# Nanobody replacements against a short-chain dehydrogenase

The target is a short-chain dehydrogenase from Thermoproteaceae.

Target sequence: MGRVALVTGASSGLGKGLARELAVKGYDLVLVGRRREALEELAGELKGKYNVDAWAIDQDLSDLGKVSELVGKVKNLGVKVNVLVNNAGMGIYGPLSELNETDIVRVVNLNYIAPILLIKGFLGDLAGERGCVVNVTSLAAHIPVPWFGIYTSTKAALANITDALRIELKPLGIRVIGVYPGYMRTNFHNNTIVSSTALRARGSPMGPVMGIL

Starting nanobody, numbered sequentially along the chain: EVQLQASGGGLVQAGGSLRLSCAASGRTSSAVVYAWFRQAPGKEREFVTAIILFDGSTSYTDSVKGRFTISRDNAKNTVYLEMNSLKPEDTAVYYCATNTAVEFDTIDGPEEYKYWGQGTQVTVSS

Structure prediction before any mutation:
């Protein structure tokens, strides 16, 4: 296959599921996260089940120097990234006075800055007829909740830059999609909240996102 | 500064059920995630399940999917593990753990958790 998708936060949850769905569609996978063994297990599964290539790269994207290293490592594979899935994320919760300062910085880096730096680092690869960026955001981005402000601010910032980049990158042939996991879970388990958010972000539910890819 | 107390363990026959409780006290307001881990004699501590408190999302290790359910009661600062269809290989000391922050794709790593309770023994006889 000549199509390559890079998925961050790929070792569990939504990222693992997205990686599987991309493999079903014939994408080769670059799987990124901090847990090498879990990523290698997934890579083996994808190669065995779907006859695609898959690479596991352990990298801590909450450390911004490691984001630059990741871009270099992927370039050294000799592949062109056609789909970038920014799924890695970190939650934080509690009264501001009780939060660890290092964790605050890590949450901002992982949830907001790293996605931007990865888009920038792969911009040349993404340019073209089929380049796609998928940013996993959160419905919580729109609701300020006490003790949650750090997390919700990072997701609001990501949602905002996603919308801006959709406009900016369209002339380069790059599609930019925001995905709202809470919306999808609500839609799957409770069919009552879905339609207004889904209509605004038609590619947000996993099925429509996979259809576009 | 968070104290966790796991309870509800005991001896049960294969196919039976147990409910474990993890009661939190101290600075409980700062928990983003609760997890259960277990450790059989001579083995490393392994992930069982976790719940992220702000959206209720859950993760399970494959060997317990469909049999175990994690849930929470915010009013009591308590997290539960409902264990059904128990097997002898579920025999272990069960620990609950929490943290103020969690990276979602490594939620199953014990290093993600700063606060740990004392364990409760679960023994499943054949």
């Amino acid at each position: 296959m000549g199509r390559v998708a890079l998925v961050t936060g790929a070792s569990s949850g939504l990222g693992k599921g997205l990686a599987r769905e991309l493999a079903v569609k014939g994408y080769d996978l670059v799987l990124v996260g901090r847990r090498r063994e879990a990523l290698e297990e997934l890579a083996g599964e994808l190669k065995g089940k779907y006859n695609v290539d898959a690479w596991a790269i352990d990298q801590d994207l909450s450390d911004l120097g490691k984001v630059s290293e990741l871009v270099g490592k992927v370039k050294n594979l000799g592949v062109k990234v056609n789909v970038l899935v920014n799924n890695a994320g970190m939650g934080i919760y509690g009264p501001l006075s009780e939060l660890n300062e290092t964790d605050i910085v890590r949450v901002v880096n992982l949830n907001y800055i790293a996605p931007i730096l990865l888009i920038k680092g792969f911009l040349g690869d993404l340019a073209g007829e089929r380049g796609c960026v998928v940013n996993v955001t959160s419905l919580a981005a729109h609701i300020p909740v006490p003790w949650f402000g750090i997390y919700t601010s990072t997701k609001a910032a990501l949602a905002n830059i996603t919308d801006a980049l959709r406009i900016e990158l369209k002339p380069l042939g790059i599609r930019v999609i925001g995905v709202y996991p809470g919306y999808m879970r609500t839609n799957f388990h409770n069919n009552t909240i879905v339609s207004s958010t889904a209509l605004r972000a038609r590619g947000s539910p996993m099925g429509p996102v996979m259809g576009i890819l | 500064e968070v104290q966790l107390q796991a309870s509800g363990g005991g001896l049960v026959q294969a196919g039976g059920s147990l409910r474990l409780s993890c009661a939190a006290s101290g600075r409980t307001s700062s928990a983003v995630v609760y997890a259960w881990f277990r450790q059989a004699p001579g083995k490393e501590r392994e992930f069982v399940t976790a719940i992220i408190l702000f959206d209720g999302s859950t993760s399970y290790t494959d060997s317990v999917k469909g049999r175990f359910t994690i849930s929470r009661d915010n009013a009591k600062n308590t997290v539960y593990l409902e264990m059904n269809s128990l097997k002898p290989e579920d025999t272990a000391v069960y620990y609950c753990a929490t943290n103020t922050a969690v990276e979602f794709d490594t939620i199953d790593g014990p290093e993600e958790y700063k606060y740990w309770g004392q364990g409760t023994q679960v023994t499943v006889s054949s």

All structures and outcomes here come from computational prediction, with no laboratory measurement behind them.

## A31Y + T100V + F104I

Problem: How does the starting design fare with A31Y in CDR1 and T100V + F104I in CDR3?

Solution: The mutant ranks far lower and has no reliable modelled position on the target. Originally, A31 grazes target Y93, T100 shares a backbone hydrogen bond with it, and F104 rests against target G89, M90, G91 and Y151. Branched isoleucine may fit poorly where a flat ring lies against glycines, though any of the replacements could be responsible. The starting design remains the current lead.

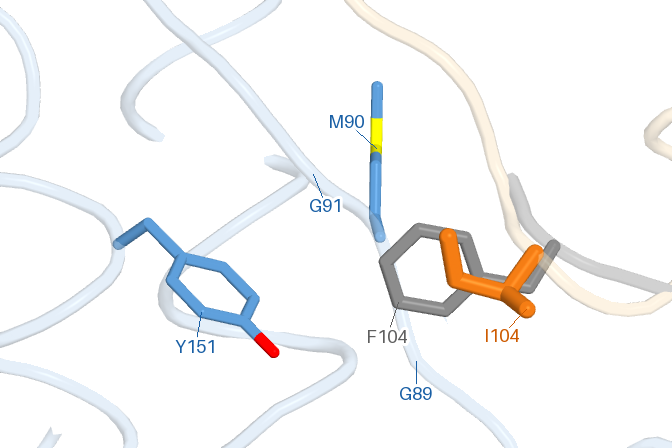
F104I beside target G89, M90, G91 and Y151, with the old side chain gray, the new one orange and the target's residues blue. Here and below, any dashes link polar atoms that lie close in one sampled model; the description keeps to bonds found in a majority of the models.

## R27G + A101D

Problem: What follows from R27G in CDR1 and A101D in CDR3?

Solution: Much weaker binding is predicted, with no dependable placement. In the current lead, R27 touches target E98, and A101 sits against target I92 and D103. Glycine removes a positive charge near one acid while aspartate puts a negative charge beside another, so both replacements plausibly hurt.

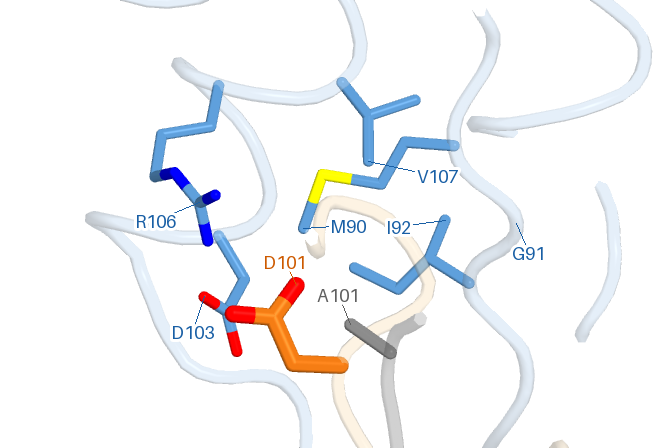
A101D, laid onto the earlier design's pose, with target M90, I92 and D103.

## F54S + S57R

Problem: How does CDR2 respond to F54S + S57R?

Solution: This mutant is expected to be a weaker binder. F54 meets target G91, F148 and Y151, whereas the small, polar serine keeps only F148. S57 has no consistent partner, and R57 merely brushes target L14. The nanobody moves, losing the F104 backbone hydrogen bond to target S12 and the T106 packing against target R34. That disturbance could stem from either replacement.

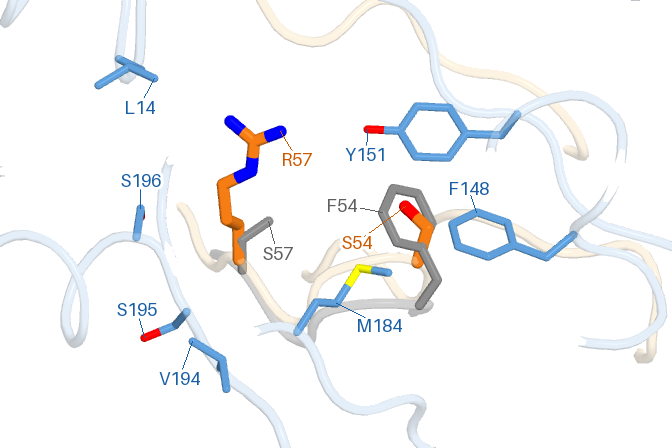
F54S + S57R with target L14, F148 and Y151.

## T58D + F104V

Problem: Where does T58D in CDR2, paired with F104V in CDR3, rank?

Solution: It ranks far below the current lead, and its position is uncertain. T58 has no regular target contact to lose, which points suspicion at F104V. Valine is probably too short to cover target G89, M90, G91 and Y151 as the ring does, although the added charge at 58 may also matter.

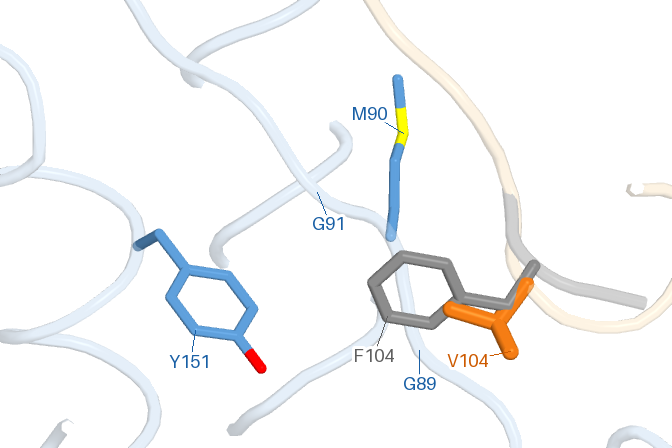
F104V with target G89, M90, G91 and Y151.

## A101F + D105Q

Problem: What do the CDR3 replacements A101F + D105Q do?

Solution: The mutant is predicted to bind far more weakly and cannot be placed with confidence. Phenylalanine may crowd the space that A101 occupies by target I92 and D103. D105 nestles against target G9 and hydrogen-bonds to target S11 and S12, an arrangement that the longer, uncharged glutamine may not reproduce.

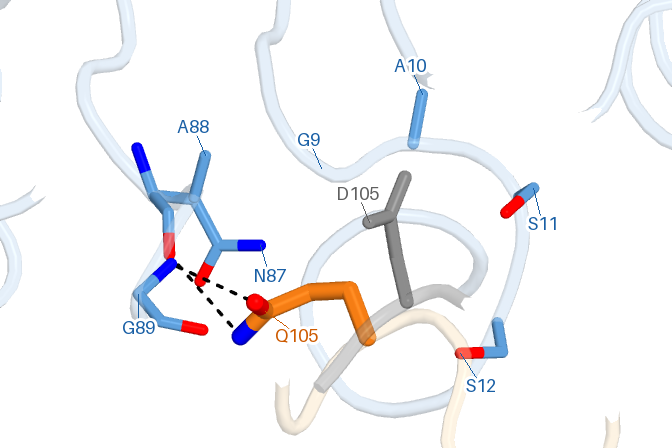
D105Q with target G9, S11 and S12.

## S30D + T100I + F104Y

Problem: What is the effect of S30D in CDR1 with T100I + F104Y in CDR3?

Solution: The ranking falls steeply, and no trustworthy complex emerges. S30 hydrogen-bonds to target E98, which an aspartate would tend to repel. Isoleucine makes position 100 greasier where its backbone bonds to target Y93, and tyrosine adds a hydroxyl to the ring lying by target M90 and Y151. Their effects cannot be separated.

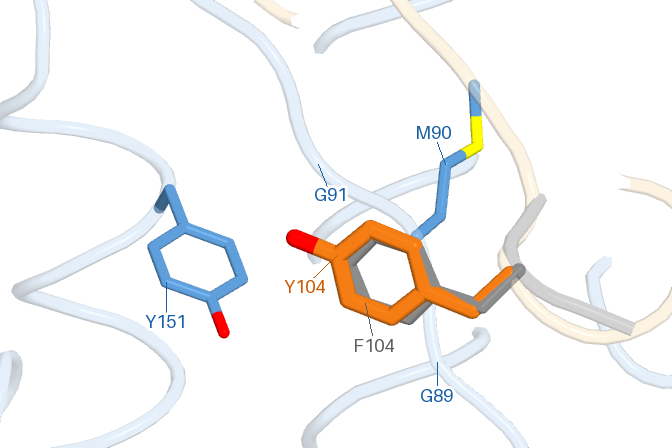
F104Y with target G89, M90, G91 and Y151.

## S57P

Problem: What does S57P do alone in CDR2?

Solution: The mutant ranks about level with the current lead and is not kept. Neither serine nor proline holds a lasting target contact. As the nanobody resettles, R27 gains a salt bridge to target E98, D105 bonds to the backbone of target S11, and F54 trades target Y151 for Y93. These changes appear to balance.

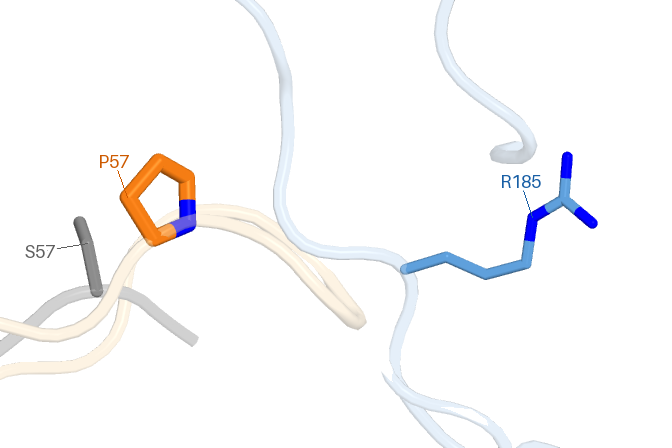
S57P with target R185.

## S57P + A101V + G109A

Problem: What happens when S57P is joined by A101V + G109A in CDR3?

Solution: The mutant is expected to be a stronger binder and becomes the current lead, carrying all three replacements forward. V101 keeps alanine's contacts with target I92 and D103 and also reaches target M90. P57 still lacks a firm partner, and A109, like glycine, only skims target R35.

In the adjusted complex, L53 meets target Y93 and E103 meets target M90. Lost are the F54 contact with target Y151, the E103 salt bridge to target R106 and the F104 bond to target S12. Since S57P alone is neutral, a modest gain in nonpolar bulk at 101 is a plausible explanation, but G109A may contribute.

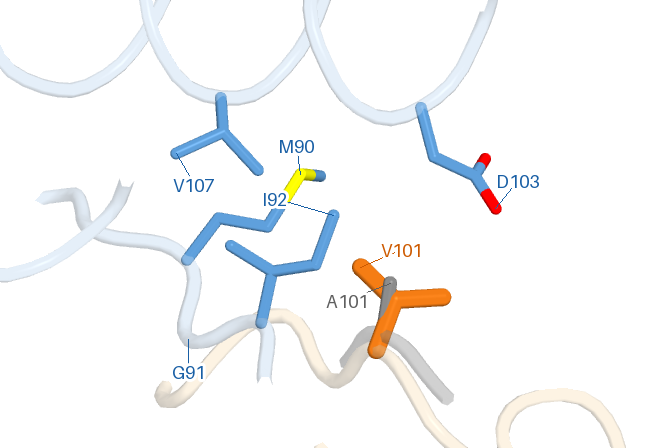
A101V with target M90, I92 and D103.

## R27H + F104R

Problem: How does the current lead take R27H in CDR1 and F104R in CDR3?

Solution: Predicted binding is much weaker. H27 gives up arginine's light touch on target E98. R104 keeps the backbone bond to target G89 and adds one to target S12, but loses the ring's packing against target G89, M90, G91 and Y151. The nanobody also shifts, parting its V32 from target G91. Backbone bonds seem unable to make up for the missing nonpolar contact.

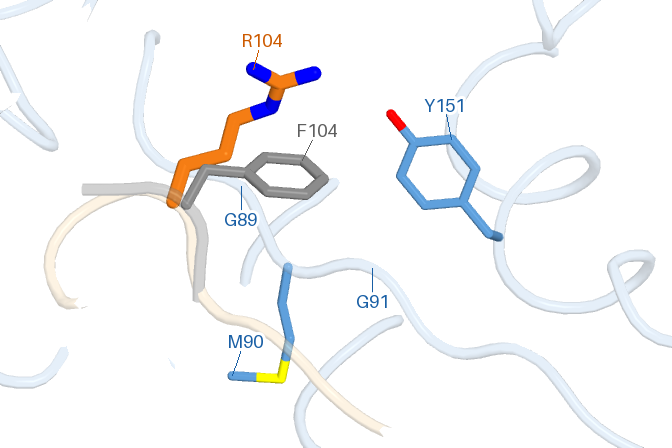
F104R with target G89, M90, G91 and Y151.

## D55F + E103W

Problem: What comes of replacing two acids, with D55F in CDR2 and E103W in CDR3?

Solution: This mutant is predicted to bind more tightly, and both replacements enter the current lead. F55 exchanges aspartate's hydrogen bonds to target S138 and Y151 for packing against target F148, Y151 and M184. W103 forfeits the salt bridge to target R34 but still lies against target R34, M90 and L110, and adds S62. Its broad ring probably suits these long side chains, and it removes an acid that starts out near target D60.

With the accompanying movement, S29 engages target P95 and E98, and V102 presses against target G91. The binder's V32 loses target G91 and I92, and T100 loses its backbone bond to target Y93.

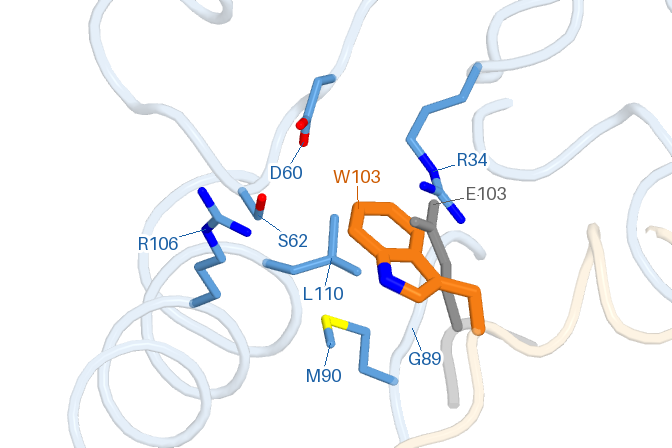
E103W with target R34, S62, M90 and L110.

## F55S

Problem: What does F55S make of the new CDR2 ring?

Solution: Predicted binding is essentially unchanged, so the current lead keeps F55. Serine abandons target F148 and Y151 and only grazes M184. The ring therefore seems dispensable, suggesting that the previous gain comes from W103, from removing D55, or from both.

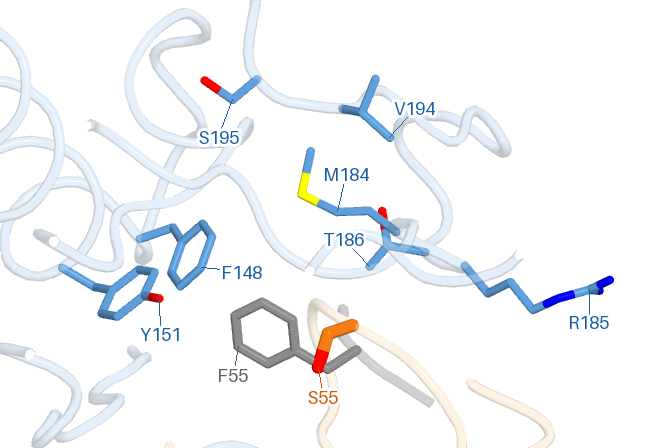
F55S with target F148, Y151 and M184.

## L53P + G56D

Problem: How do L53P + G56D in CDR2 compare with the current lead?

Solution: The mutant ranks about the same and is set aside. Proline loses leucine's contact with target Y93, while position 56 swaps a faint touch on target I193 for one on G182. New contacts of the binder's V32 with target I92 and W103 with target D60 may offset the loss.

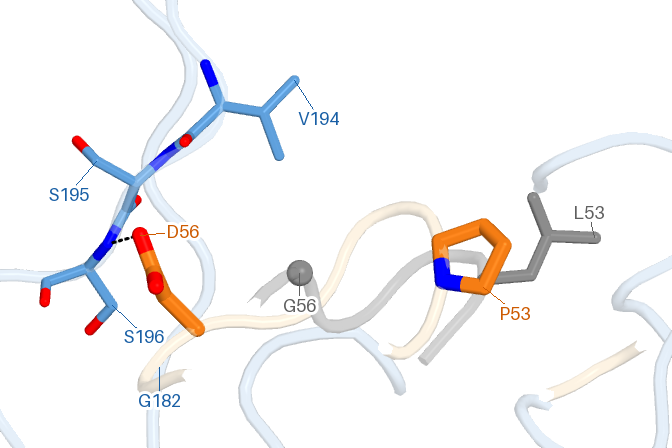
G56D + L53P, with the old binder laid onto the new pose, beside target G182, V194 and S195.

## S30G + F104Y

Problem: What results from S30G in CDR1 together with F104Y in CDR3?

Solution: A weaker binder is expected. G30 loses serine's hydrogen bond to target E98 and just brushes target Y93 and G94. Y104 retains phenylalanine's backbone bond and packing, and W103 gains target D60. The cost could lie in the missing bond, a looser CDR1 or a poorly accommodated tyrosine hydroxyl, and the contacts do not settle which.

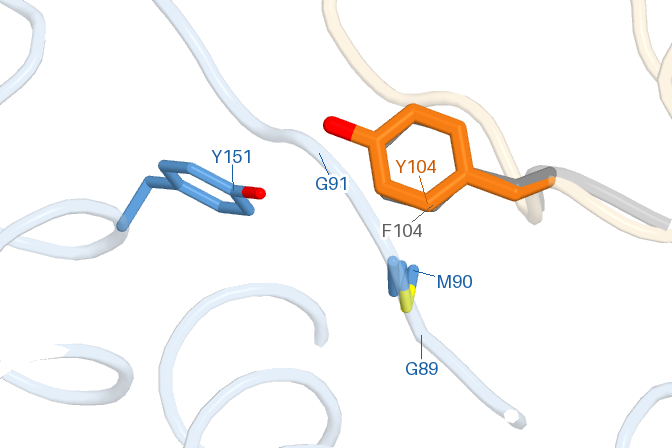
F104Y with target G89, M90, G91 and Y151.

## P57S + D105L + A109S

Problem: Where does P57S in CDR2, with D105L + A109S in CDR3, leave the design?

Solution: It ranks far lower, with no convincing placement. P57 and A109 only skim target S195 and R35, respectively, whereas D105 hydrogen-bonds to target S11, S12 and R35. Leucine cannot supply aspartate's side-chain bond to target S11 and brings a greasy group into a polar site, making it the likeliest cause.

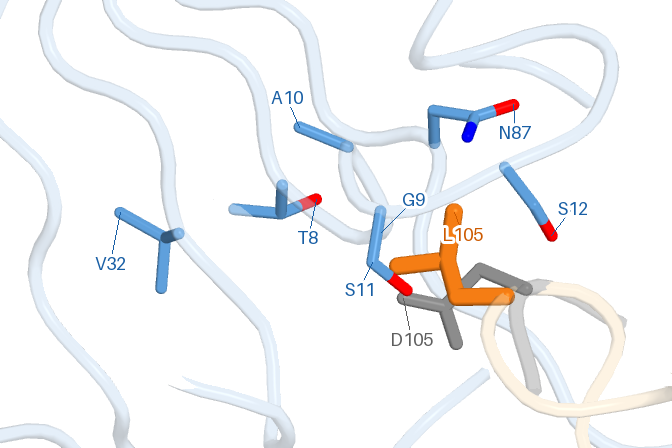
D105L, laid onto the earlier design's pose, with target G9, S11 and S12.

## F54D + F104Q + A109E

Problem: How does F54D in CDR2 fare alongside F104Q + A109E in CDR3?

Solution: The mutant is predicted to bind much more weakly, and its position is unresolved. In the current lead, F54 lies among target Y93, V145, F148, T186 and F188, while F104 covers target G89 to G91 and Y151. Polar side chains probably suit neither largely nonpolar patch. Any attraction between E109 and nearby target R35 does not rescue the combination.

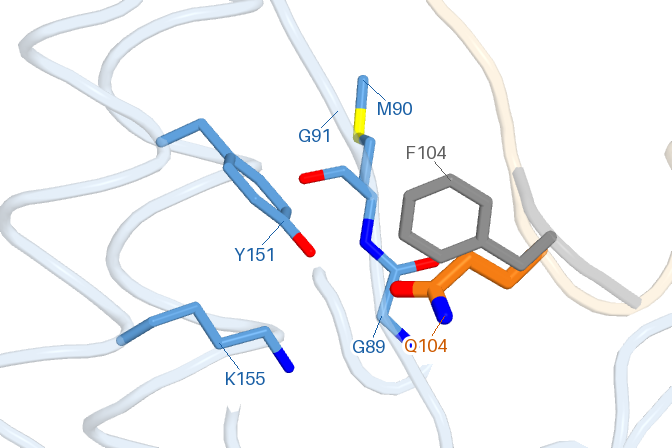
F104Q with target G89, M90, G91 and Y151.

## S29T

Problem: What does S29T do in CDR1?

Solution: The ranking holds steady, and the current lead keeps serine. Both side chains rest against target P95 and W147 and hydrogen-bond to target E98. Threonine preserves the hydroxyl, and its extra methyl group apparently adds little.

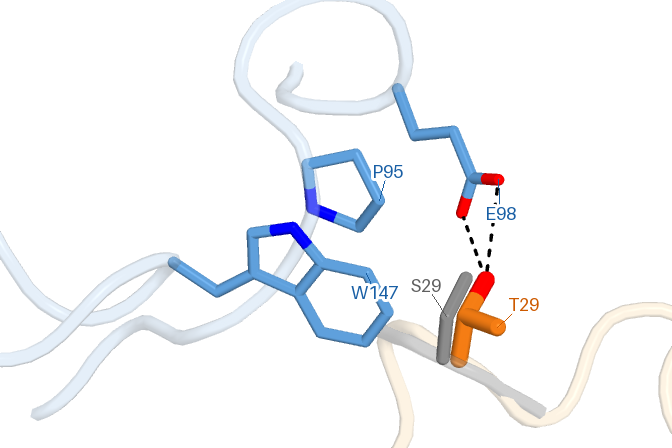
S29T with target P95, E98 and W147.

## S29G + F55D + T106G

Problem: What follows from S29G + F55D + T106G, one replacement in each CDR?

Solution: This is expected to be a far weaker binder. G29 loses target P95 and E98, barely reaching target Y93 and W147. D55 keeps only target M184 of the ring's partners. G106 loses threonine's hydrogen bond to target R34 and only grazes target S12 and R35, while V102 stops packing against target G91. Because F55S is tolerated, the new glycines or the restored charge are likelier causes than the missing ring.

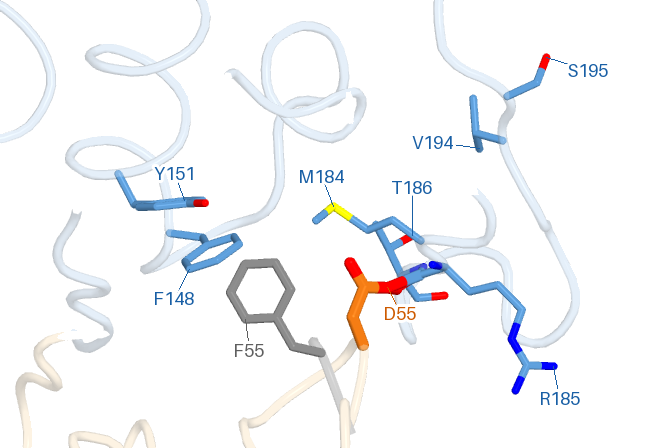
F55D with target F148, Y151 and M184.

## F54P

Problem: What does F54P do in CDR2?

Solution: Tighter binding is predicted, and the mutant becomes the current lead. Proline keeps target Y93 and F148 but gives up V145, T186 and F188. Neighbouring F55 trades target Y151 for V145, the binder's V32 gains target I92, and W103 gains target D60, while S30 loses its bond to target E98.

This single replacement earns the credit, though the contacts alone do not explain the gain. Proline may steady the loop while remaining nonpolar against the target's aromatic rings, which serine and aspartate would not do.

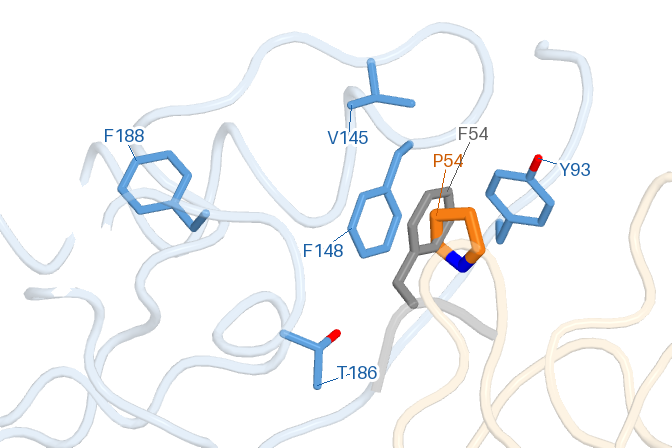
F54P with target Y93, V145, F148, T186 and F188.

## F54P + D55F + S57P + A101V + E103W + G109A

The best design overall carries these six replacements. It ranks far above the start, and its interface is predicted with confidence.

Final sequence: EVQLQASGGGLVQAGGSLRLSCAASGRTSSAVVYAWFRQAPGKEREFVTAIILPFGPTSYTDSVKGRFTISRDNAKNTVYLEMNSLKPEDTAVYYCATNTVVWFDTIDAPEEYKYWGQGTQVTVSS

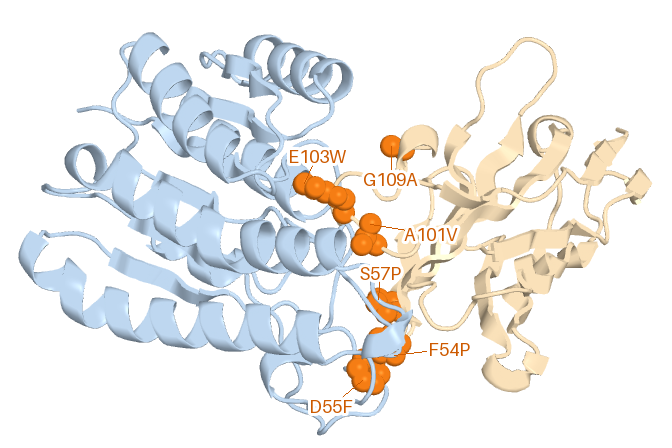
The whole final complex, with the target pale blue, the binder pale orange and the side chains that differ from the start as orange spheres.

Problem: What does this target want from a binder?

Solution: The predictions favor an interface centred on CDR3. V102 and F104 form backbone hydrogen bonds with target G91 and G89, and the F104 ring covers target G89 to G91 and Y151. Position 101 appears to suit a modest nonpolar side chain, and 103 a broad aromatic one against target R34, M90 and L110. Polar residues complete the fit: D105 bonds to target S11, S12 and R35, T106 bonds to target R34, and D108 and E112 form salt bridges with target R35 and R34, respectively.

In CDR2, the predictions favor proline at 54, against target Y93 and F148, while 55 accepts phenylalanine or serine and 57 accepts serine or proline. In CDR1, serine or threonine serves at 29, beside target P95 and W147, and V32 meets target I92 and Y93.

The computed outcomes argue against replacing F104 or D105, putting aspartate or phenylalanine at 101, placing an acid near target E98, making 54 polar, or trimming 29, 30 or 106 to glycine. Each of these warnings rests on mutants with several replacements, so the share of any single one remains an inference.